# Reading a minibinder interface through its substitutions

The target is an IrrE N-terminal-like domain-containing protein from Thermogemmatispora.

Target sequence: MLLSALAPGDQPPAHTRSLSAVSPERDLPPCLDYIWQTYFGDIPRVNEVQIAYCQPWKRRLGLIRLAEESGITFIGINALLQHELVPEYVLLITIAHELAHYAHGFGSPLPRRYRHPHAHNVVNHELDQRGLHEERRLCDEWIDKQWFAFYDMIQQSGWIEARVRHLAHSSSAGLAGSELTNQATD

Starting minibinder: NKLSEEEKAWIYVMVRQMMRQGSFSEKFIKRIKRLAREQDSEGLISLLKKKGFLDSENEENYEY

Folding the sequences together gives this model.
Amino acid sequence: MLLSALAPGDQPPAHTRSLSAVSPERDLPPCLDYIWQTYFGDIPRVNEVQIAYCQPWKRRLGLIRLAEESGITFIGINALLQHELVPEYVLLITIAHELAHYAHGFGSPLPRRYRHPHAHNVVNHELDQRGLHEERRLCDEWIDKQWFAFYDMIQQSGWIEARVRHLAHSSSAGLAGSELTNQATD
Amino acid sequence: NKLSEEEKAWIYVMVRQMMRQGSFSEKFIKRIKRLAREQDSEGLISLLKKKGFLDSENEENYEY
């Protein structure tokens, strides 16, 4: 009777295979938690990890760094990955790429497993072994064929300026005033 | 090389997201609030660099 389980061996429920089900607006902390639990469940979260959208870089999707004074790992994600035209698997793979670094001891307090973080495809191998090969293949293909056309279009559209102007106004006001003290951040 | 208004704006957006996650000490929060009240974006960037949240030597990048 009990079995079942929660049900190993099955296809994951649709929401576990879809970031939009977990966070329709691509809010990063729920996405990070979902990806960690789903694909990196064996990797302990041994310090505080923060994740945020950063600049809309032309040639960078993400970064990870360890702030050694605080012991906090920071994961930065290209702001353009919140755009609906960017496939969900690009956001998924970008976050998973940084978690592979975390697991390998780069940008985290975990033991270093490799001398160099990108030597000889160690991140790609890690993702493939964790069941992300198809998503990685799709992400690589989309980036190779579509990213720069998307970037040029979004630059001409005014989306970046509108998005940052709106967000920066409320962020600056929040930092200068009451939002920092009551945590009522919009 | 002066930061553009857009670059400054993304720093504010980043910091607010970090503050919502609740990891900063009271002292750090006070420093951030003071810098924001004074509209000292370059001071905020310098603080973030000093604390390792920007341009850290432990940074690993996902580029293509």

All structures and binding effects here are model predictions, not experimental findings.

## The first helix and the C-terminal loop

The starting design is our template, meaning the best design so far. In R16K+E59S, the substituted residues form salt bridges: binder Arg16 with target Glu179, and binder Glu59 with target Arg60 and Arg65. The pair is predicted to hurt binding badly, and the mutant cannot be placed reliably. Lysine keeps its charge but serine cannot form a salt bridge, which may explain the loss.

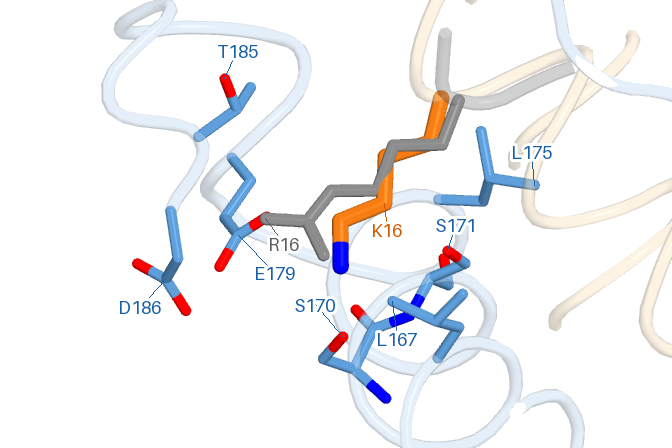
R16K overlaid on the template's pose, with the old side chain gray, the new one orange, and target residues including Ser171 and Glu179 blue. Each close-up shows one of several predicted models, with close polar atoms joined by dashes; the text goes by what most predictions agree on, which may be fewer bonds.

W10I+Q17E+R20E+N58D alters binder Trp10, which lies against target Pro56, Ala79 and Ile160, and binder Gln17, which hydrogen-bonds to the target's Tyr53 backbone. Binder Arg20 meets target Thr185, and binder Asn58 grazes target Arg65. Modeling suggests a large loss of affinity, with no dependable pose. The missing aromatic ring or the added negative charge could be responsible.

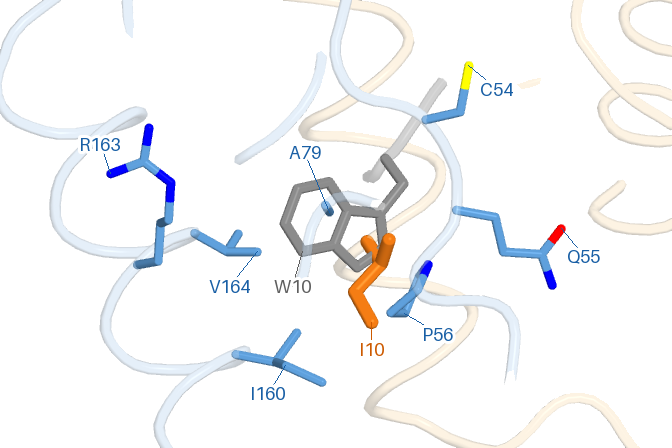
W10I beside target Pro56, Ala79 and Ile160.

In Y12L+V13H+F53E, binder Tyr12 and Val13 start against target Leu175 and Leu167 respectively, while binder Phe53 covers target Ala67, Ile72 and Phe74. Predicted engagement is greatly reduced relative to the template. No clear complex emerges, though a carboxylate is probably a poor match for that hydrophobic patch.

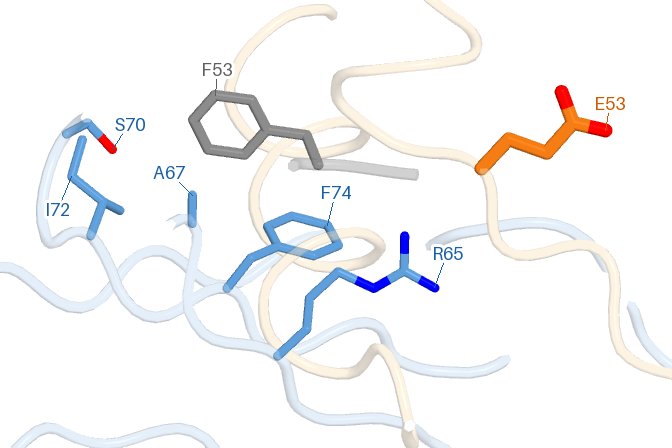
F53E overlaid near target Ala67, Ile72 and Phe74.

W10I+D55Y revisits binder Trp10 and changes binder Asp55, which brushes target Arg65. If both are introduced, the predicted verdict is severe impairment, with the pose unresolved. Both Ile10 mutants fare badly, suggesting that a branched side chain cannot replace the ring, although neither isolates it.

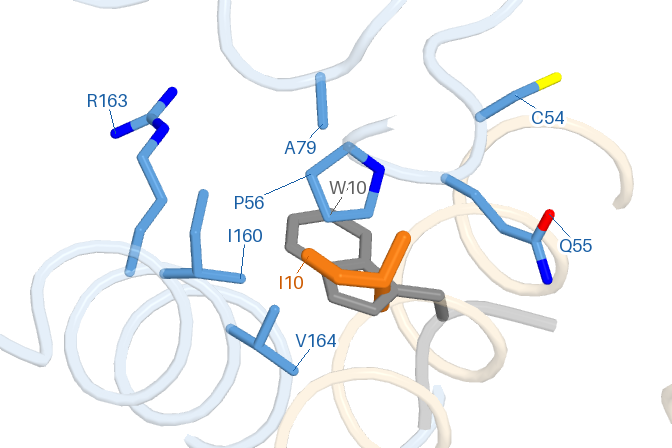
W10I with target Gln55, Pro56 and Val164.

N58S+E60K replaces the binder's peripheral Asn58 and its Glu60, which rests on target His101, Phe106 and Pro117. My read of the prediction is a large loss of affinity. The new contacts are uncertain, but reversing a charge near the target's arginines may displace the loop.

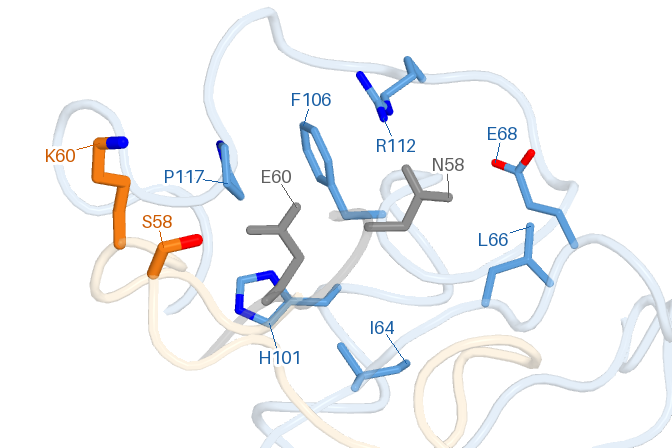
E60K+N58S overlaid near target His101, Phe106 and Arg112.

## The second helix and the target's strands

Let's talk about R20N+K33F+E60Y, which changes binder Arg20 at target Thr185, binder Lys33 at the fringe of target Leu175, and binder Glu60 at target His101. It is predicted to hurt binding and yields no trustworthy pose. Losing the acid at binder position 60 is again a possible cause.

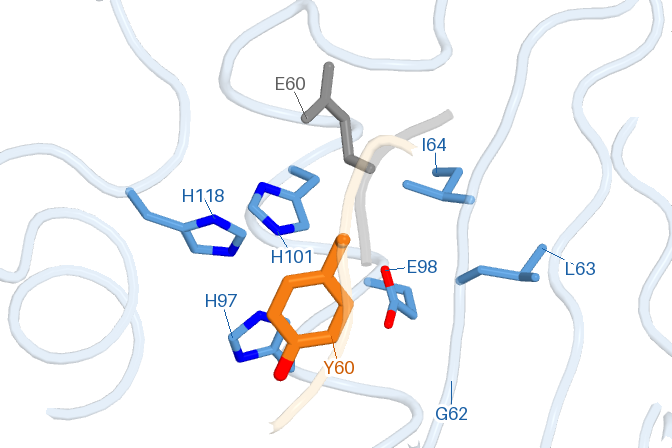
E60Y overlaid near target His97, His101 and His118.

I29L+R37E involves binder Ile29, which has no lasting target contact, and binder Arg37, which just reaches target Ala176. Modeling suggests that affinity falls sharply, leaving no settled pose. The contacts do not explain this result.

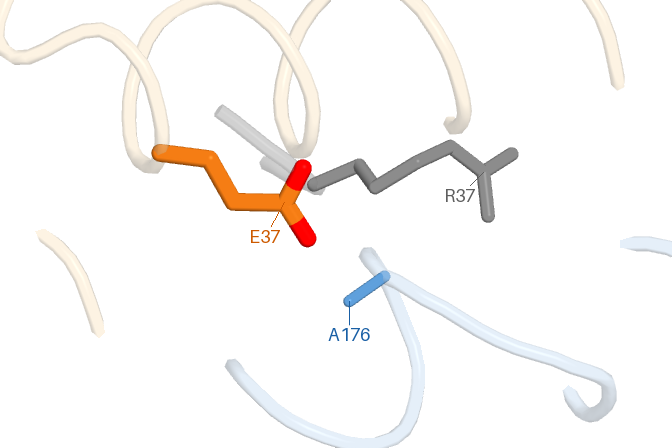
R37E overlaid beside target Ala176.

M14L+R16Y+S23R+G52E changes binder Met14, lying on target Cys54 and Phe74, and binder Arg16, paired with target Glu179. Binder Ser23 hydrogen-bonds to target Glu48 and Gln50, and binder Gly52 skims target Arg65. Computed engagement is far below the template's, and placement is uncertain. Larger residues may not fit where serine and glycine sit.

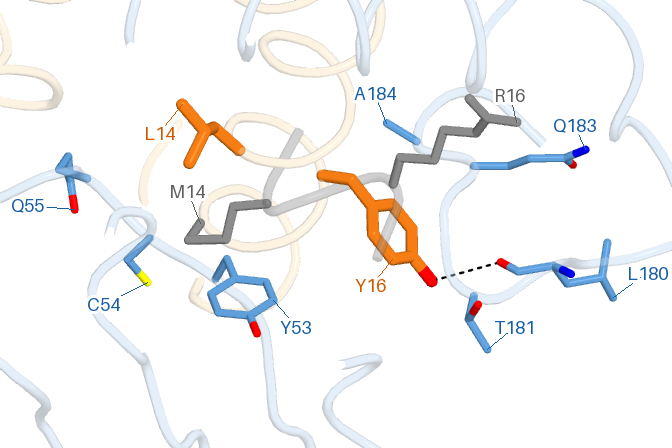
R16Y+M14L with target Tyr53, Cys54 and Leu180.

M18Q+S23N+F53Q+E59Q replaces binder Met18 and Phe53, both against target Phe74, along with the binder's hydrogen-bonding Ser23 and salt-bridging Glu59. The expected verdict is severe impairment, without a reliable complex. Amides probably substitute poorly for both hydrophobic packing and charge pairing.

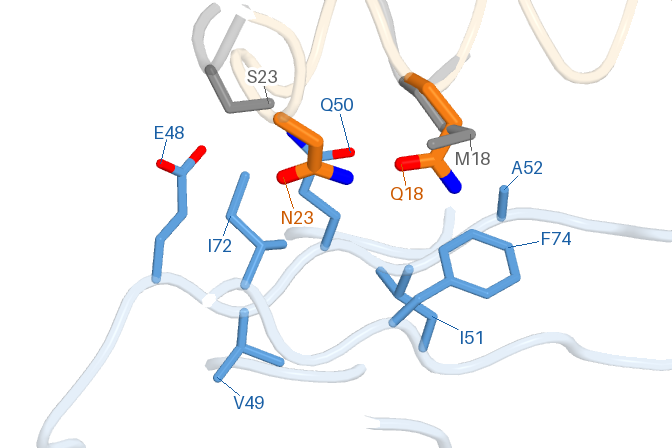
S23N+M18Q overlaid near target Glu48, Gln50 and Phe74.

## Around target Val164 and Arg65

The template is still the starting design. W10F+D55P changes binder Trp10, between target Pro56 and Val164, and binder Asp55, at the edge of target Arg65. My read of the prediction is a gain in affinity, and this mutant becomes the template.

The pose shifts. Binder Phe10 keeps most of tryptophan's contacts, binder Pro55 settles against target Leu63 and Arg65, and the binder's Gly52 backbone hydrogen-bonds to that arginine. Binder Glu59 releases target Arg60. A smaller ring may fit better, or proline may steady the loop.

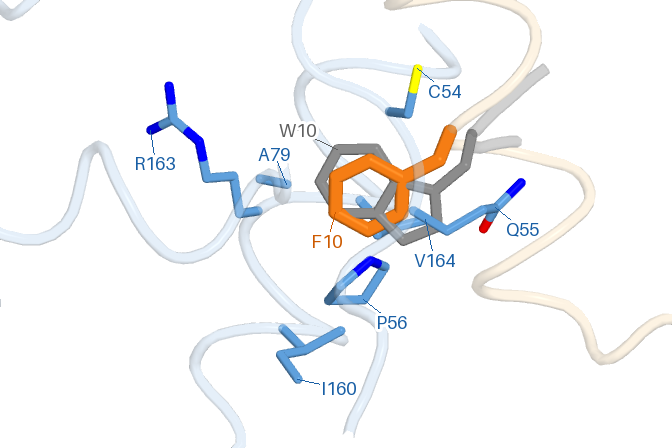
W10F among target Pro56, Ala79, Ile160 and Val164.

Consider E6T+V13D+K33F. Binder Glu6 touches target Ile160 near the like-charged target Glu161, while binder Val13 and Lys33 meet target Leu167 and Leu180 respectively. The combination is predicted to help binding and is carried forward.

Binder Thr6 contacts target Ile160 and Val164, binder Asp13 adds a hydrogen bond to target Ser171, and binder Phe33 lies on target Leu175. Relief of charge repulsion plausibly contributes. K33F also appears in an earlier losing mutant, so it guarantees nothing.

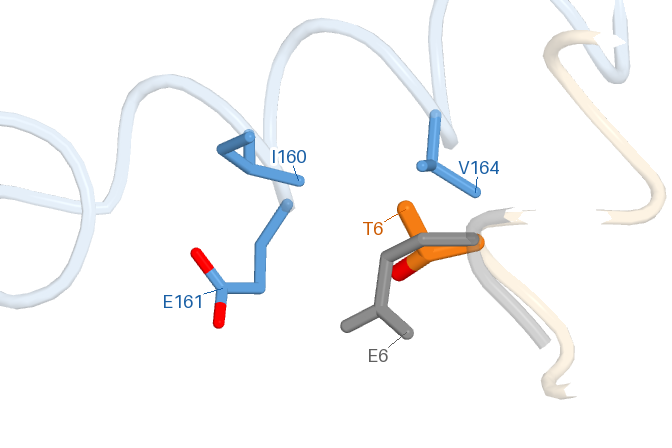
E6T beside target Ile160, Glu161 and Val164.

In L3Y+A9V+F24L+N61E, binder Leu3 starts without a steady partner, binder Ala9 and Phe24 touch target Val164 and Ile72 respectively, and binder Asn61 grazes target Arg60. Modeling suggests that the binder gains affinity, making this the new template.

Binder Glu61 forms a salt bridge with target Arg60, and binder Val9 extends to target Leu167. Binder Tyr3 and Leu24 hardly reach the target, so the charge pair and fuller packing seem the likelier contributors.

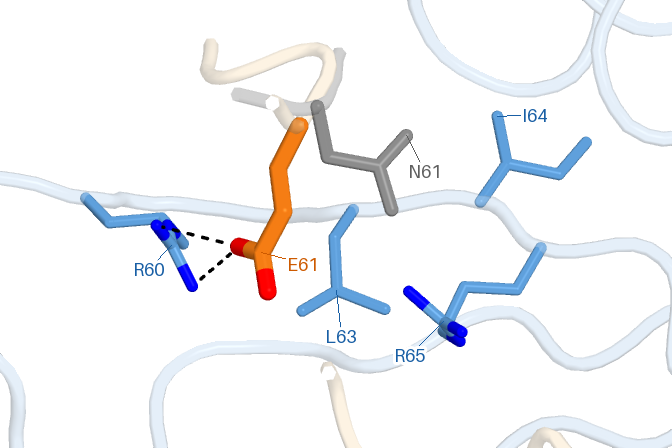
N61E near target Arg60 and Arg65.

## The first helix and the aromatic tail

F10W+A36W+L54W+Y62F changes binder Phe10 at target Pro56, binder Ala36 at target Leu175, binder Leu54 near target Arg65, and binder Tyr62 at target Phe106, Pro117 and His118. Predicted engagement is reduced relative to the template. In a shifted pose, binder Phe62 moves to target Trp147 and Phe148, while binder Trp36 and Val15 lose target Leu175. Bulk at position 36 may disturb that packing.

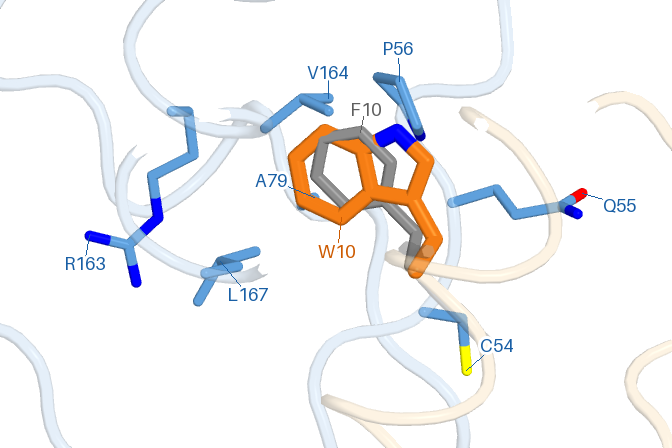
F10W among target Pro56, Ala79 and Leu167.

D13M+R16I+G52I replaces binder Asp13 and Arg16, which touch target Leu167 and Gly174 respectively, and binder Gly52, backbone-bonded to target Arg65. With these introduced, the predicted verdict is severe impairment, and no credible pose remains. Isoleucine may resist a backbone shape that glycine adopts easily.

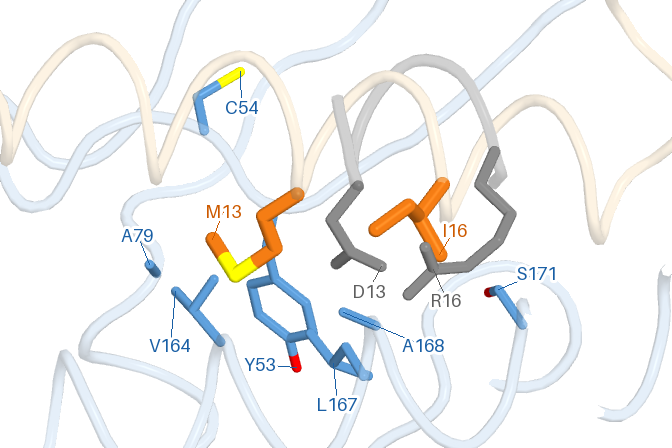
R16I+D13M with target Val164, Leu167 and Ser171.

D13G+L24Y+Y64I changes binder Asp13 at target Leu167, binder Leu24 loosely beside target Gln50, and binder Tyr64 at target His97. I read the prediction as a large loss of affinity. The pose moves, and binder Ile64 finds target Ile143, Trp147 and Phe148, but binder Gly13 has no steady contact and binder Met18 loses its backbone bond to target Gln50. Glycine may weaken the helix more than the tail can compensate.

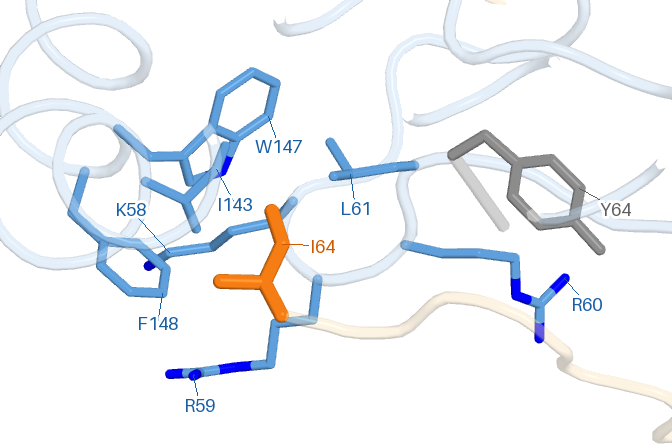
Y64I near target Ile143, Trp147 and Phe148, with the template overlaid on the new pose.

## The third helix and the strand edge

Let's turn to M19R+L44Y+K51M+G52Q. Binder Met19 brushes target Leu175, binder Leu44 lacks a steady target partner, binder Lys51 pairs with target Glu69, and binder Gly52 bonds to target Arg65. The set is predicted to hurt binding greatly, leaving the pose undefined. The lost charge may matter, as may the glycine, since every mutant replacing it fares badly.

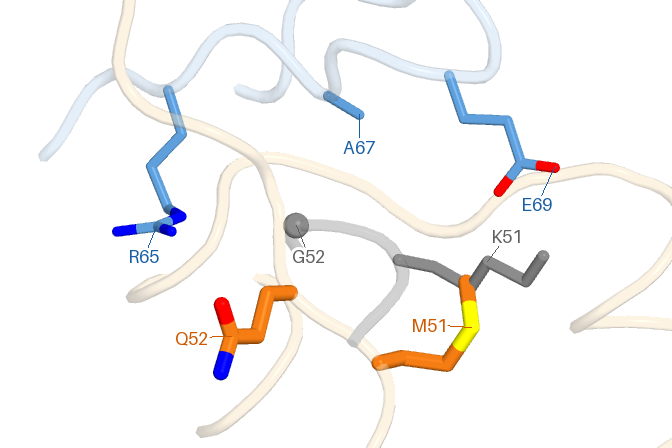
G52Q+K51M overlaid near target Arg65, Ala67 and Glu69.

M14F+Q21S+K51R changes binder Met14 on target Cys54 and Phe74, binder Gln21, hydrogen-bonded to the target's Ile51 backbone, and binder Lys51 at target Glu69. Modeling suggests a large drop in affinity. Binder Arg51 keeps the salt bridge, but the pose shifts, binder Phe14 leaves target Phe74, and binder Ser21 lacks the backbone bond. Serine is probably too short, and phenylalanine perhaps too rigid.

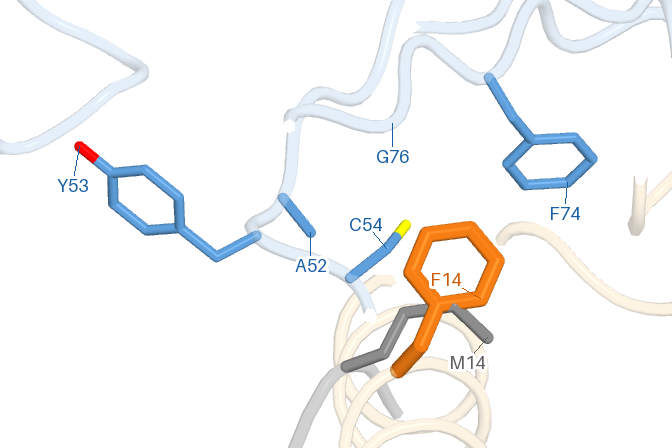
M14F beside target Ala52, Cys54 and Phe74.

## The whole interface

The best design combines W10F+D55P, E6T+V13D+K33F and L3Y+A9V+F24L+N61E, and is predicted to bind far better than the start.

Final sequence: NKYSETEKVFIYDMVRQMMRQGSLSEKFIKRIFRLAREQDSEGLISLLKKKGFLPSENEEEYEY

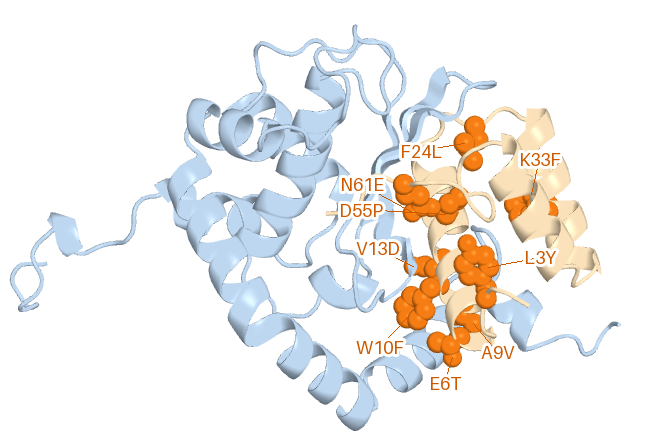
The final complex, with the target pale blue, the binder pale orange and side chains that differ from the start as orange spheres.

The predictions favor a first helix with hydrophobic anchors: binder Phe10 between target Pro56, Ala79 and Leu167, binder Val9 on target Val164, and flexible binder Met14 and Met18 on target Phe74. The long amides of binder Gln17 and Gln21 reach the target's strand backbone, while small binder Ser23 bonds to target Gln50. Binder Tyr12, Val15, Ile32, Phe33 and Ala36 gather around target Leu175.

Farther along, they favor binder Gly52 for its backbone bond, aromatic Phe53 for packing, and complementary charges, with binder Lys51, Glu59 and Glu61 facing target Glu69, Arg65 and Arg60 respectively.

They disfavor mutants with isoleucine at binder position 10, a polar residue at 53, a shortened side chain at 21, added bulk at 23, 36 or 52, or fewer acids at 59 and 60. Because every mutant combines substitutions, each single-position preference remains an inference.